# Antibody Fv variants against a DUF1508 domain-containing protein from Actinomycetota

Target sequence: METARFQIVGGVRNGAQLDPSWPVVEPVATDGRDVPWFGWRLLSRNHRDLARSPAVYPSPQACVEAVEQARTAVLDASTVLLRNARTGRWTWVLEAADGTVVATSSRGYLRRRECHDCVAQVLALAPVAIAPEPQDALAARPARRH

Starting Fv (heavy chain H: and light chain L:, each numbered sequentially): VH: QVQLQESGAEVMKPGASVKISCKATGYTLRRFITEWVKQRPGHGLEWIGEIIPREDEDYYNEKFKGKATFTADTSSNTAYMQLSSLTSEDSAVYYCARSNIFDTYWGQGTTLTVSS VL: DIELTQSPATLSVTPGDSVSLSCRASQSIDDDLHWYQQKSHESPRLLIKYADELMSGIPSRFSGSGSGTDFTLSINSVETEDFGMYFCQQEYKDPQTFGGGTKLEIK

Predicted complex (target, then binder):
Amino acid sequence: METARFQIVGGVRNGAQLDPSWPVVEPVATDGRDVPWFGWRLLSRNHRDLARSPAVYPSPQACVEAVEQARTAVLDASTVLLRNARTGRWTWVLEAADGTVVATSSRGYLRRRECHDCVAQVLALAPVAIAPEPQDALAARPARRH
Amino acid sequence: QVQLQESGAEVMKPGASVKISCKATGYTLRRFITEWVKQRPGHGLEWIGEIIPREDEDYYNEKFKGKATFTADTSSNTAYMQLSSLTSEDSAVYYCARSNIFDTYWGQGTTLTVSS
Amino acid sequence: DIELTQSPATLSVTPGDSVSLSCRASQSIDDDLHWYQQKSHESPRLLIKYADELMSGIPSRFSGSGSGTDFTLSINSVETEDFGMYFCQQEYKDPQTFGGGTKLEIK
Repeated sequence: METARFQIVGGVRNGAQLDPSWPVVEPVATDGRDVPWFGWRLLSRNHRDLARSPAVYPSPQACVEAVEQARTAVLDASTVLLRNARTGRWTWVLEAADGTVVATSSRGYLRRRECHDCVAQVLALAPVAIAPEPQDALAARPARRH
Repeated sequence: QVQLQESGAEVMKPGASVKISCKATGYTLRRFITEWVKQRPGHGLEWIGEIIPREDEDYYNEKFKGKATFTADTSSNTAYMQLSSLTSEDSAVYYCARSNIFDTYWGQGTTLTVSS
Repeated sequence: DIELTQSPATLSVTPGDSVSLSCRASQSIDDDLHWYQQKSHESPRLLIKYADELMSGIPSRFSGSGSGTDFTLSINSVETEDFGMYFCQQEYKDPQTFGGGTKLEIK
């Protein structure tokens, strides 16, 4: 029986190098040390990547805490529909009342309707999705261009 | 609760420019797409374009490129559309509307009359 | 541009009648079709989103159907408050476009 779930993805980077598919929120270490990073994504029952964390976190445990905060914050978030100026593709963010981003779309969509359907799924699934386990964090894959 | 209040009716001469305002109350303008629509008697409704204030991006119907210019002032929660080089064909009612995945709200309309 | 053709242009009915309004797209737009009502001296009001999704607060006598190129707005038992203009709109492809409208008027 498959259900929607949060999944932790992470790795280690040196300096400013990050997986380009994840937002950069925290300062990188300036002394050249490897800096661990972890983000979450929300997967549908069919393993489709629906949403990503707006930030990365220093540990899997911090990322699990962020998932629980996001799960609650989604209930009161406002949907902001966006377009990428270069590609014309639709994207979305979920914002808390104070302007803090709670979640972002995992990809750009050709049609406004597809973007709408994605965020509607996220709003329905995130409150009830299976929480991630810190020990099950996956290594980040190299970004692919879209 | 959610309301878009447009500026009042305008009477303008050919060749002038006009700036129509759309003040949002009950929501934060920055978080929503604002659409602009033209309605002429006998010509129906025409989409002029949209502005996405959060990203400072705007998109225009090709028919209105060079005619319409969108701006937004998030501090006053107000969107604007400027129409340039006015002709009698610009005489219409102009609406702003909030585009939302779950709902759509319209301003009351601004009547523009262009006559010599 | 995607053209939306509404028919009939005018529909004269008596309160209590049931009616259907047609909107036909020049190419497939899947279900990216919305219906608006506009009463005299008012701004448009969204009735139905995505061909068949009735908006909150809209009476259940309104319904929508169709996909692809042919769409229908149905009003079961027209009430006096329903008279006015009805427009369809597509959001499938830029530029967004509207139909020419159907005027629903009292016979």

All structures and binding outcomes here were predicted by computer, not measured.

## 1. Glutamine in place of H:Tyr59

H:Tyr59, in CDR-H2, packed against Arg83 on a target strand (target residues carry no prefix). Glutamine here was expected to reduce affinity sharply, and the starting design remained the incumbent. The variant had no reliably modelled binding mode. A flexible amide was probably a poor substitute for a flat ring against the arginine.

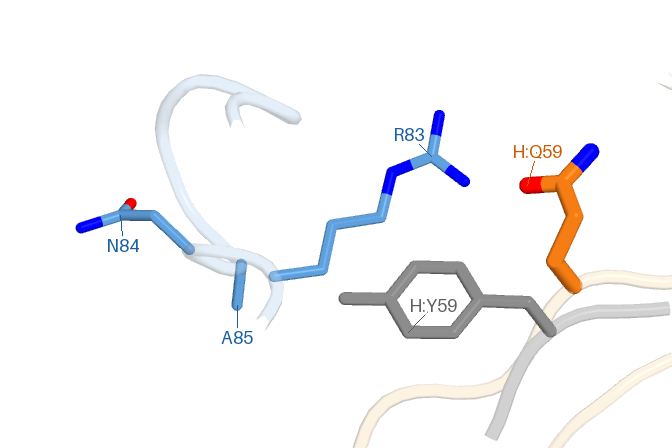
Glutamine (orange) in place of H:Tyr59 (gray), with target residues Arg83, Asn84 and Ala85 (blue). Here and below, any dashes link polar atoms that lie close in one sampled model; only those that persist from model to model count as bonds in the text.

## 2. Serine in place of L:Asp31

L:Asp31, in CDR-L1, formed a salt bridge with Arg113 on a target helix. Serine was computed to be favorable, and this variant became the incumbent. The new residue only grazed Arg113, while L:Glu91 gained packing against Arg112. With aspartates on both sides, the charge may have been redundant, and removing it perhaps eased repulsion within the loop.

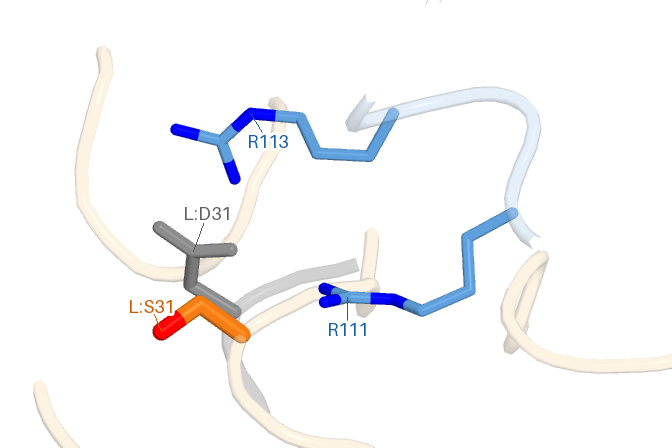
Serine in place of L:Asp31, with target Arg111 and Arg113.

## 3. Leucine in place of L:Gln96

L:Gln96, in CDR-L3, made only marginal contact with Arg112. Leucine was expected to leave affinity essentially unchanged and was not kept. Its contact was just as faint, although H:Ile101 gained packing on Leu81. The position seemed too loosely engaged for polarity to matter.

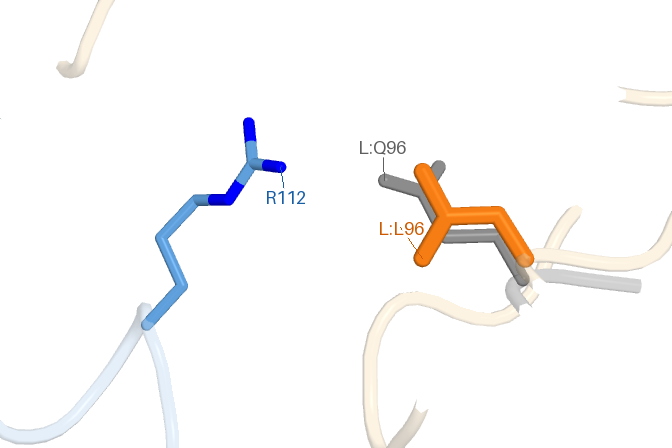
Leucine in place of L:Gln96, with target Arg112.

## 4. Serine in place of H:Arg31

H:Arg31, in CDR-H1, packed on Val80, paired with Glu95 and hydrogen-bonded to the backbone of Ala96 and Ala97. The replacement was computed to be strongly unfavorable and was discarded. Serine still touched Val80 and hydrogen-bonded to Glu95, but the salt bridge and backbone bonds disappeared, and H:Ile52 lost Leu82. New packing on Leu81 and Leu123 did not compensate, suggesting that arginine's reach and charge were what counted.

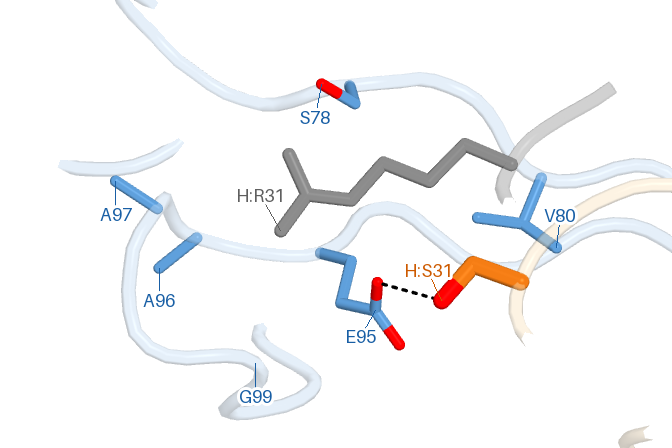
Serine in place of H:Arg31, with target residues including Val80, Glu95, Ala96 and Ala97.

## 5. Leucine in place of H:Tyr59

In the incumbent, H:Tyr59 both packed on Arg83 and hydrogen-bonded to its backbone. A large reduction in affinity was expected with leucine, so tyrosine stayed. Leucine merely brushed Arg83 and Ala85, and contacts shifted elsewhere, with H:Arg30 losing its salt bridge to Glu95 and H:Arg31 losing Val80 and Ala97. Hydrophobicity without a ring apparently did not suffice.

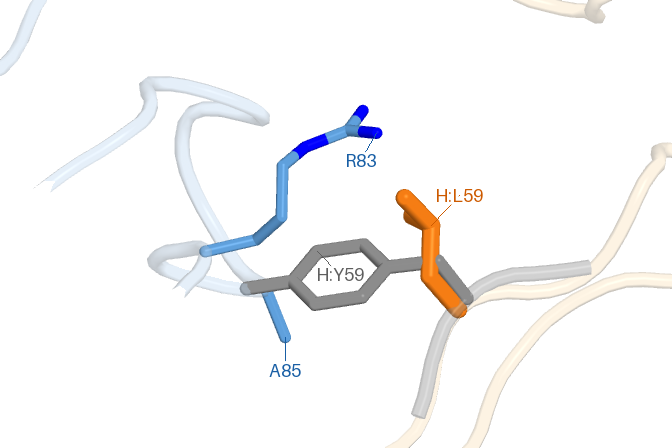
Leucine in place of H:Tyr59, with target Arg83 and Ala85 and the earlier binder superimposed on the new pose.

## 6. Glutamine in place of L:Tyr50

L:Tyr50, in CDR-L2, lay against Arg113. Glutamine was computed to be highly unfavorable and was dropped. No dependable complex emerged, so its contacts could not be read. Aromatic rings can hold arginine through cation–π attraction, and the replacement may have removed such support.

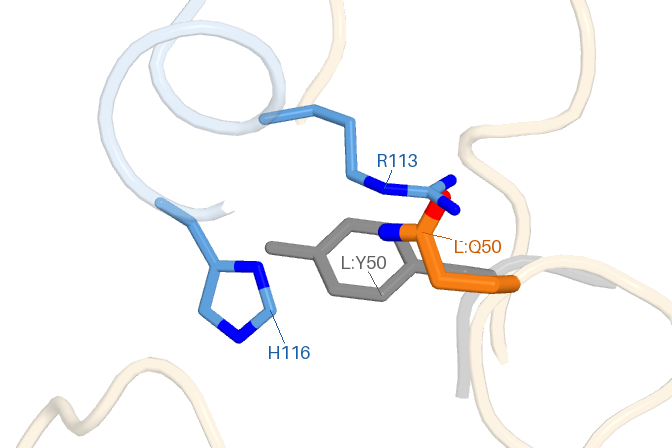
Glutamine in place of L:Tyr50, superimposed on the earlier design's pose, with target Arg113 and His116.

## 7. Leucine in place of H:Ser99

H:Ser99, in CDR-H3, hydrogen-bonded to Arg112. The replacement was expected to reduce affinity, and the incumbent stood. Leucine could not form that bond and hardly met the arginine. A small polar residue probably suited this charged spot better than a bulky nonpolar one.

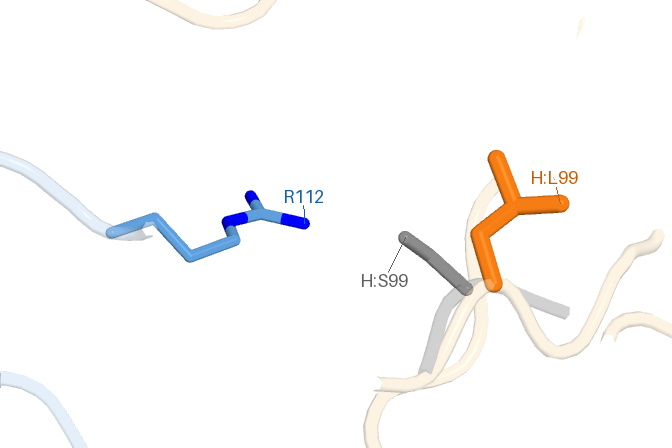
Leucine in place of H:Ser99, with target Arg112.

## 8. Methionine in place of H:Ile52

H:Ile52, in CDR-H2, packed on the strand residues Leu82 and Arg83. Methionine was computed to be unfavorable and was not adopted. It retained both contacts and H:Phe102 gained one with Leu123, but H:Glu50 lost its salt bridge to Arg83. The longer, more flexible chain may have fitted less snugly than branched isoleucine.

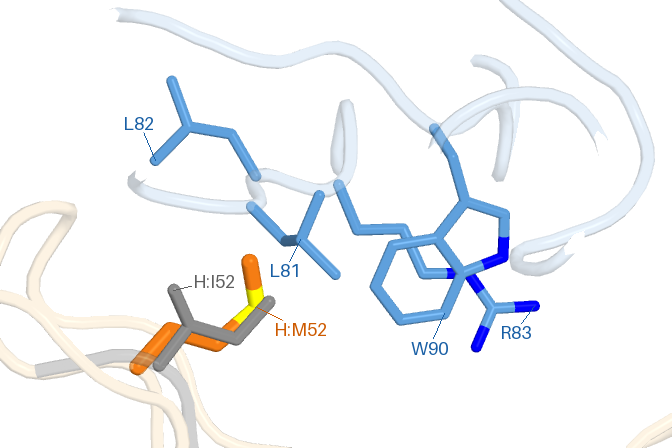
Methionine in place of H:Ile52, with target Leu81, Leu82, Arg83 and Trp90.

## 9. Glutamate in place of L:Tyr50

This variant put a negative charge where L:Tyr50 packed on Arg113. It was expected to reduce affinity greatly and was set aside. As with glutamine, the binding mode was uncertain. The two results suggested that the ring offered something neither a polar group nor a complementary charge could supply.

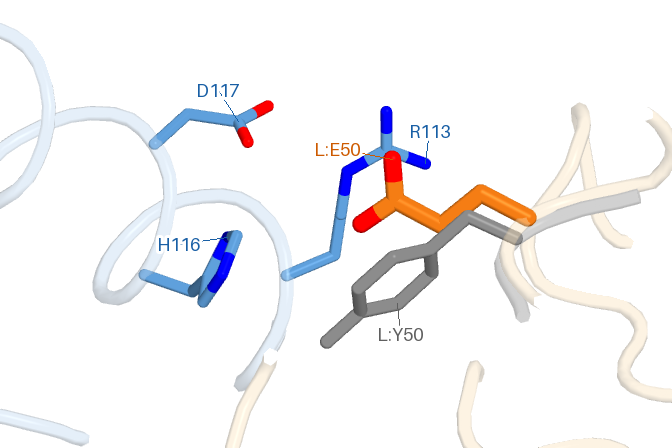
Glutamate in place of L:Tyr50, superimposed on the earlier design's pose, with target Arg113, His116 and Asp117.

## 10. Methionine in place of L:Asp94

L:Asp94, in CDR-L3, formed a salt bridge with Arg83. Methionine was computed to be very unfavorable, and aspartate was retained. The variant could not be placed on the target with confidence. Losing one of the carboxylates that held Arg83 was the likely cause.

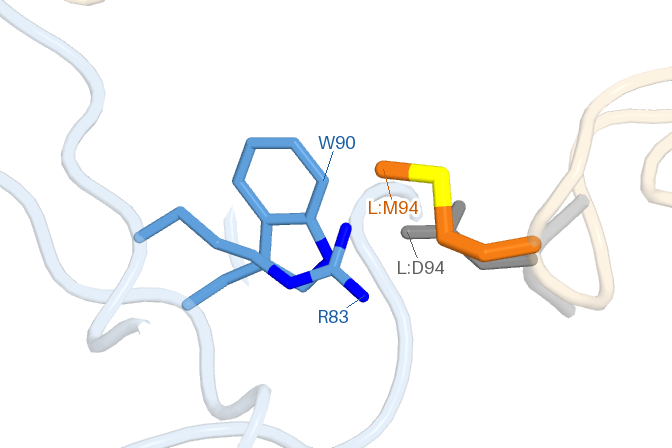
Methionine in place of L:Asp94, with target Arg83 and Trp90.

## 11. Tryptophan in place of H:Ser99

Here a large aromatic residue replaced the serine that hydrogen-bonded to Arg112. Reduced affinity was expected, and the incumbent was unchanged. Tryptophan packed on Leu81, Arg112 and His116, but serine's hydrogen bond was gone, as was the backbone bond from H:Ile101 to His116. As with leucine, added bulk seemed not to repay the lost polar contact.

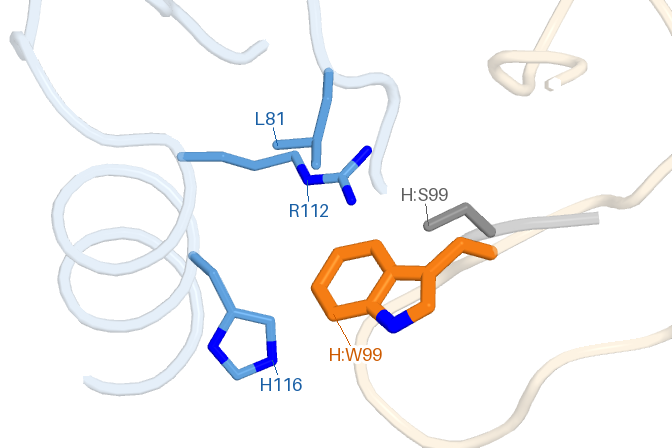
Tryptophan in place of H:Ser99, with target Leu81, Arg112 and His116.

## 12. Phenylalanine in place of H:Tyr59

This replacement removed only the hydroxyl from H:Tyr59, which packed on Arg83 and bonded to its backbone. It was expected to enhance affinity and gave the new incumbent. Phenylalanine packed on Arg83 and Ala85, and H:Phe102 gained Leu123, although L:Glu91 lost its packing and salt bridge with Arg112. Taken with glutamine and leucine, this suggested that the ring was essential and the hydrogen bond dispensable.

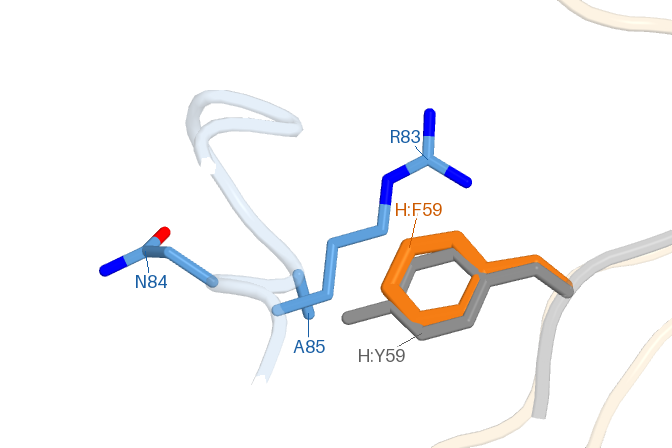
Phenylalanine in place of H:Tyr59, with target Arg83, Asn84 and Ala85.

## 13. Leucine in place of H:Phe102

H:Phe102, in CDR-H3, rested on the target's Leu123. Leucine was computed to be roughly neutral and was not carried forward. It made no persistent contact with the target, so the packing on Leu123 probably contributed little.

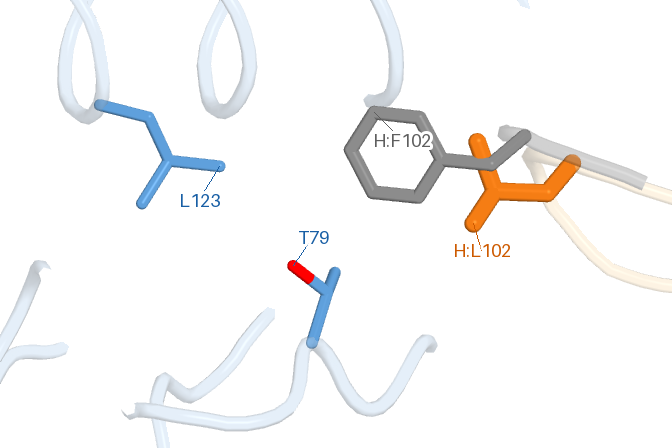
Leucine in place of H:Phe102, with target Thr79 and Leu123.

## 14. Histidine in place of H:Ile52

H:Ile52 still sat against Leu82 and Arg83. Histidine was computed to be unfavorable, leaving isoleucine in the incumbent. The ring packed on Arg83 and Trp90 but gave up Leu82. Since methionine had kept Leu82 and also fared worse, the site seemed to prefer isoleucine's compact, branched shape.

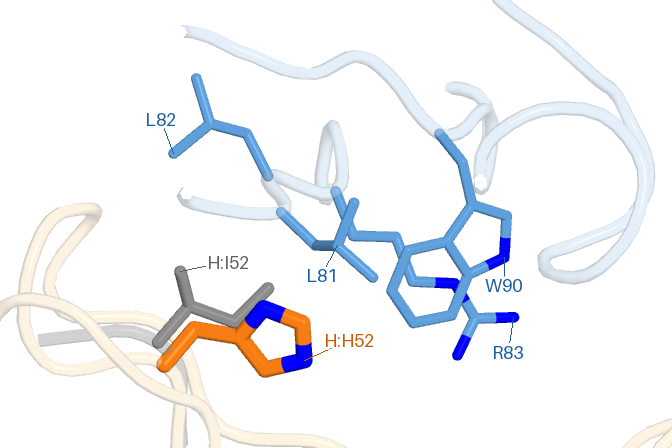
Histidine in place of H:Ile52, with target Leu81, Leu82, Arg83 and Trp90.

## 15. Glutamine in place of H:Glu55

H:Glu55, in CDR-H2, packed on Leu82 and formed no salt bridge. Glutamine was expected to enhance affinity, and the variant took over as incumbent. It kept Leu82, added packing on Arg83 and hydrogen-bonded to that residue's backbone, while H:Phe102 lost Leu123 and L:Tyr50 lost a contact with His116. An amide can donate a hydrogen bond where a carboxylate cannot, and it probably sat more comfortably beside the nonpolar leucine.

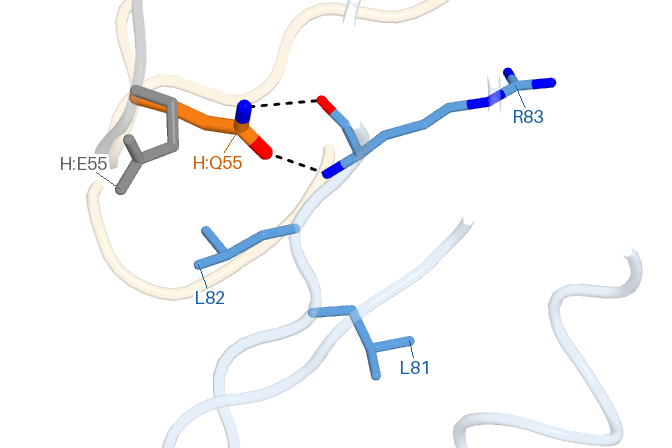
Glutamine in place of H:Glu55, with target Leu81, Leu82 and Arg83.

## 16. Leucine in place of L:Gln96

This replacement recurred on the updated incumbent, where L:Gln96 still only skimmed Arg112. No appreciable change in affinity was expected, and glutamine stayed. Leucine was equally peripheral; L:Glu91 gained packing on Arg112 and H:Arg31 lost packing on Ser78. The position again appeared indifferent to the swap.

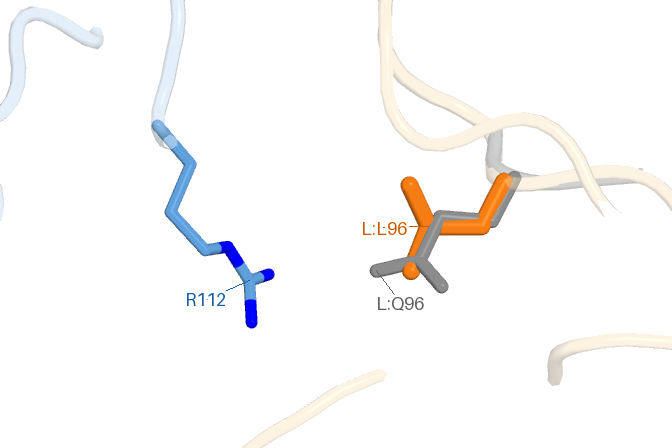
Leucine in place of L:Gln96, with target Arg112.

## 17. Isoleucine in place of H:Glu35

H:Glu35, in CDR-H1, formed a salt bridge with Arg112. Isoleucine was computed to be about neutral and was not kept. It had no lasting target contact, but L:Glu91 gained packing and a salt bridge with Arg112. One acid may have stood in for the other.

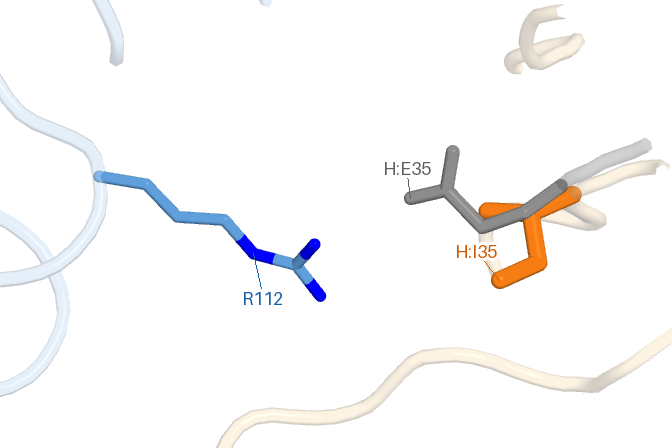
Isoleucine in place of H:Glu35, with target Arg112.

## The final design

The best design was variant 15, carrying serine in place of L:Asp31, phenylalanine in place of H:Tyr59 and glutamine in place of H:Glu55. Together these were expected to enhance affinity greatly over the start, and the interface was predicted with confidence.

Final Fv: VH: QVQLQESGAEVMKPGASVKISCKATGYTLRRFITEWVKQRPGHGLEWIGEIIPRQDEDFYNEKFKGKATFTADTSSNTAYMQLSSLTSEDSAVYYCARSNIFDTYWGQGTTLTVSS VL: DIELTQSPATLSVTPGDSVSLSCRASQSIDSDLHWYQQKSHESPRLLIKYADELMSGIPSRFSGSGSGTDFTLSINSVETEDFGMYFCQQEYKDPQTFGGGTKLEIK

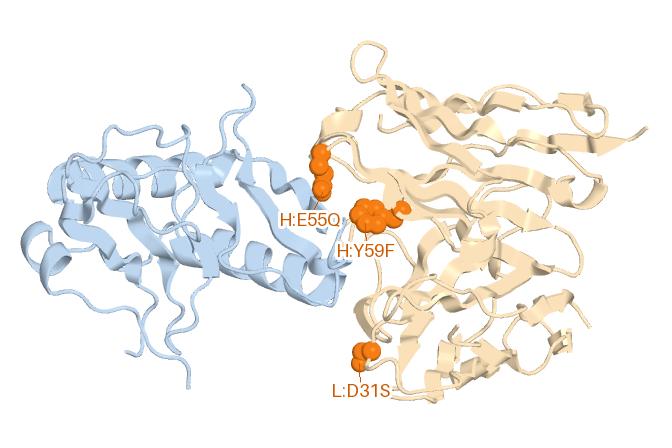
The final complex, with the target in pale blue, the binder in pale orange and the side chains that differ from the start as orange spheres.

## What the predictions favored

The target presented several arginines, and the predictions favored meeting them with both acids and aromatic rings. Around Arg83 and Leu82, that meant a ring at H:59, preferably phenylalanine, aspartate at L:94, isoleucine at H:52 and a neutral amide at H:55. Arg113 called for the ring of L:Tyr50, with L:Asp32 and L:Glu53 supplying charge and serine preferred at L:31. Arg112 was paired with H:Glu35 and H:Glu50, and small, polar serine was favored at nearby H:99. L:Asp30, L:Asp32 and L:Tyr92 held Arg111, though none was varied.

The acidic Glu95 was met by H:Arg30, H:Arg31 and H:Arg54, and the long, basic side chain at H:31 appeared especially important.

The predictions argued against removing the rings at H:59 or L:50, the charges at H:31 or L:94, or the branched shape at H:52, and against adding bulk at H:99. The replacements tried at H:35, H:102 and L:96 made little computed difference. Extra acids and extra contacts were no guarantee of better predicted binding, as two of the three retained replacements removed a negative charge.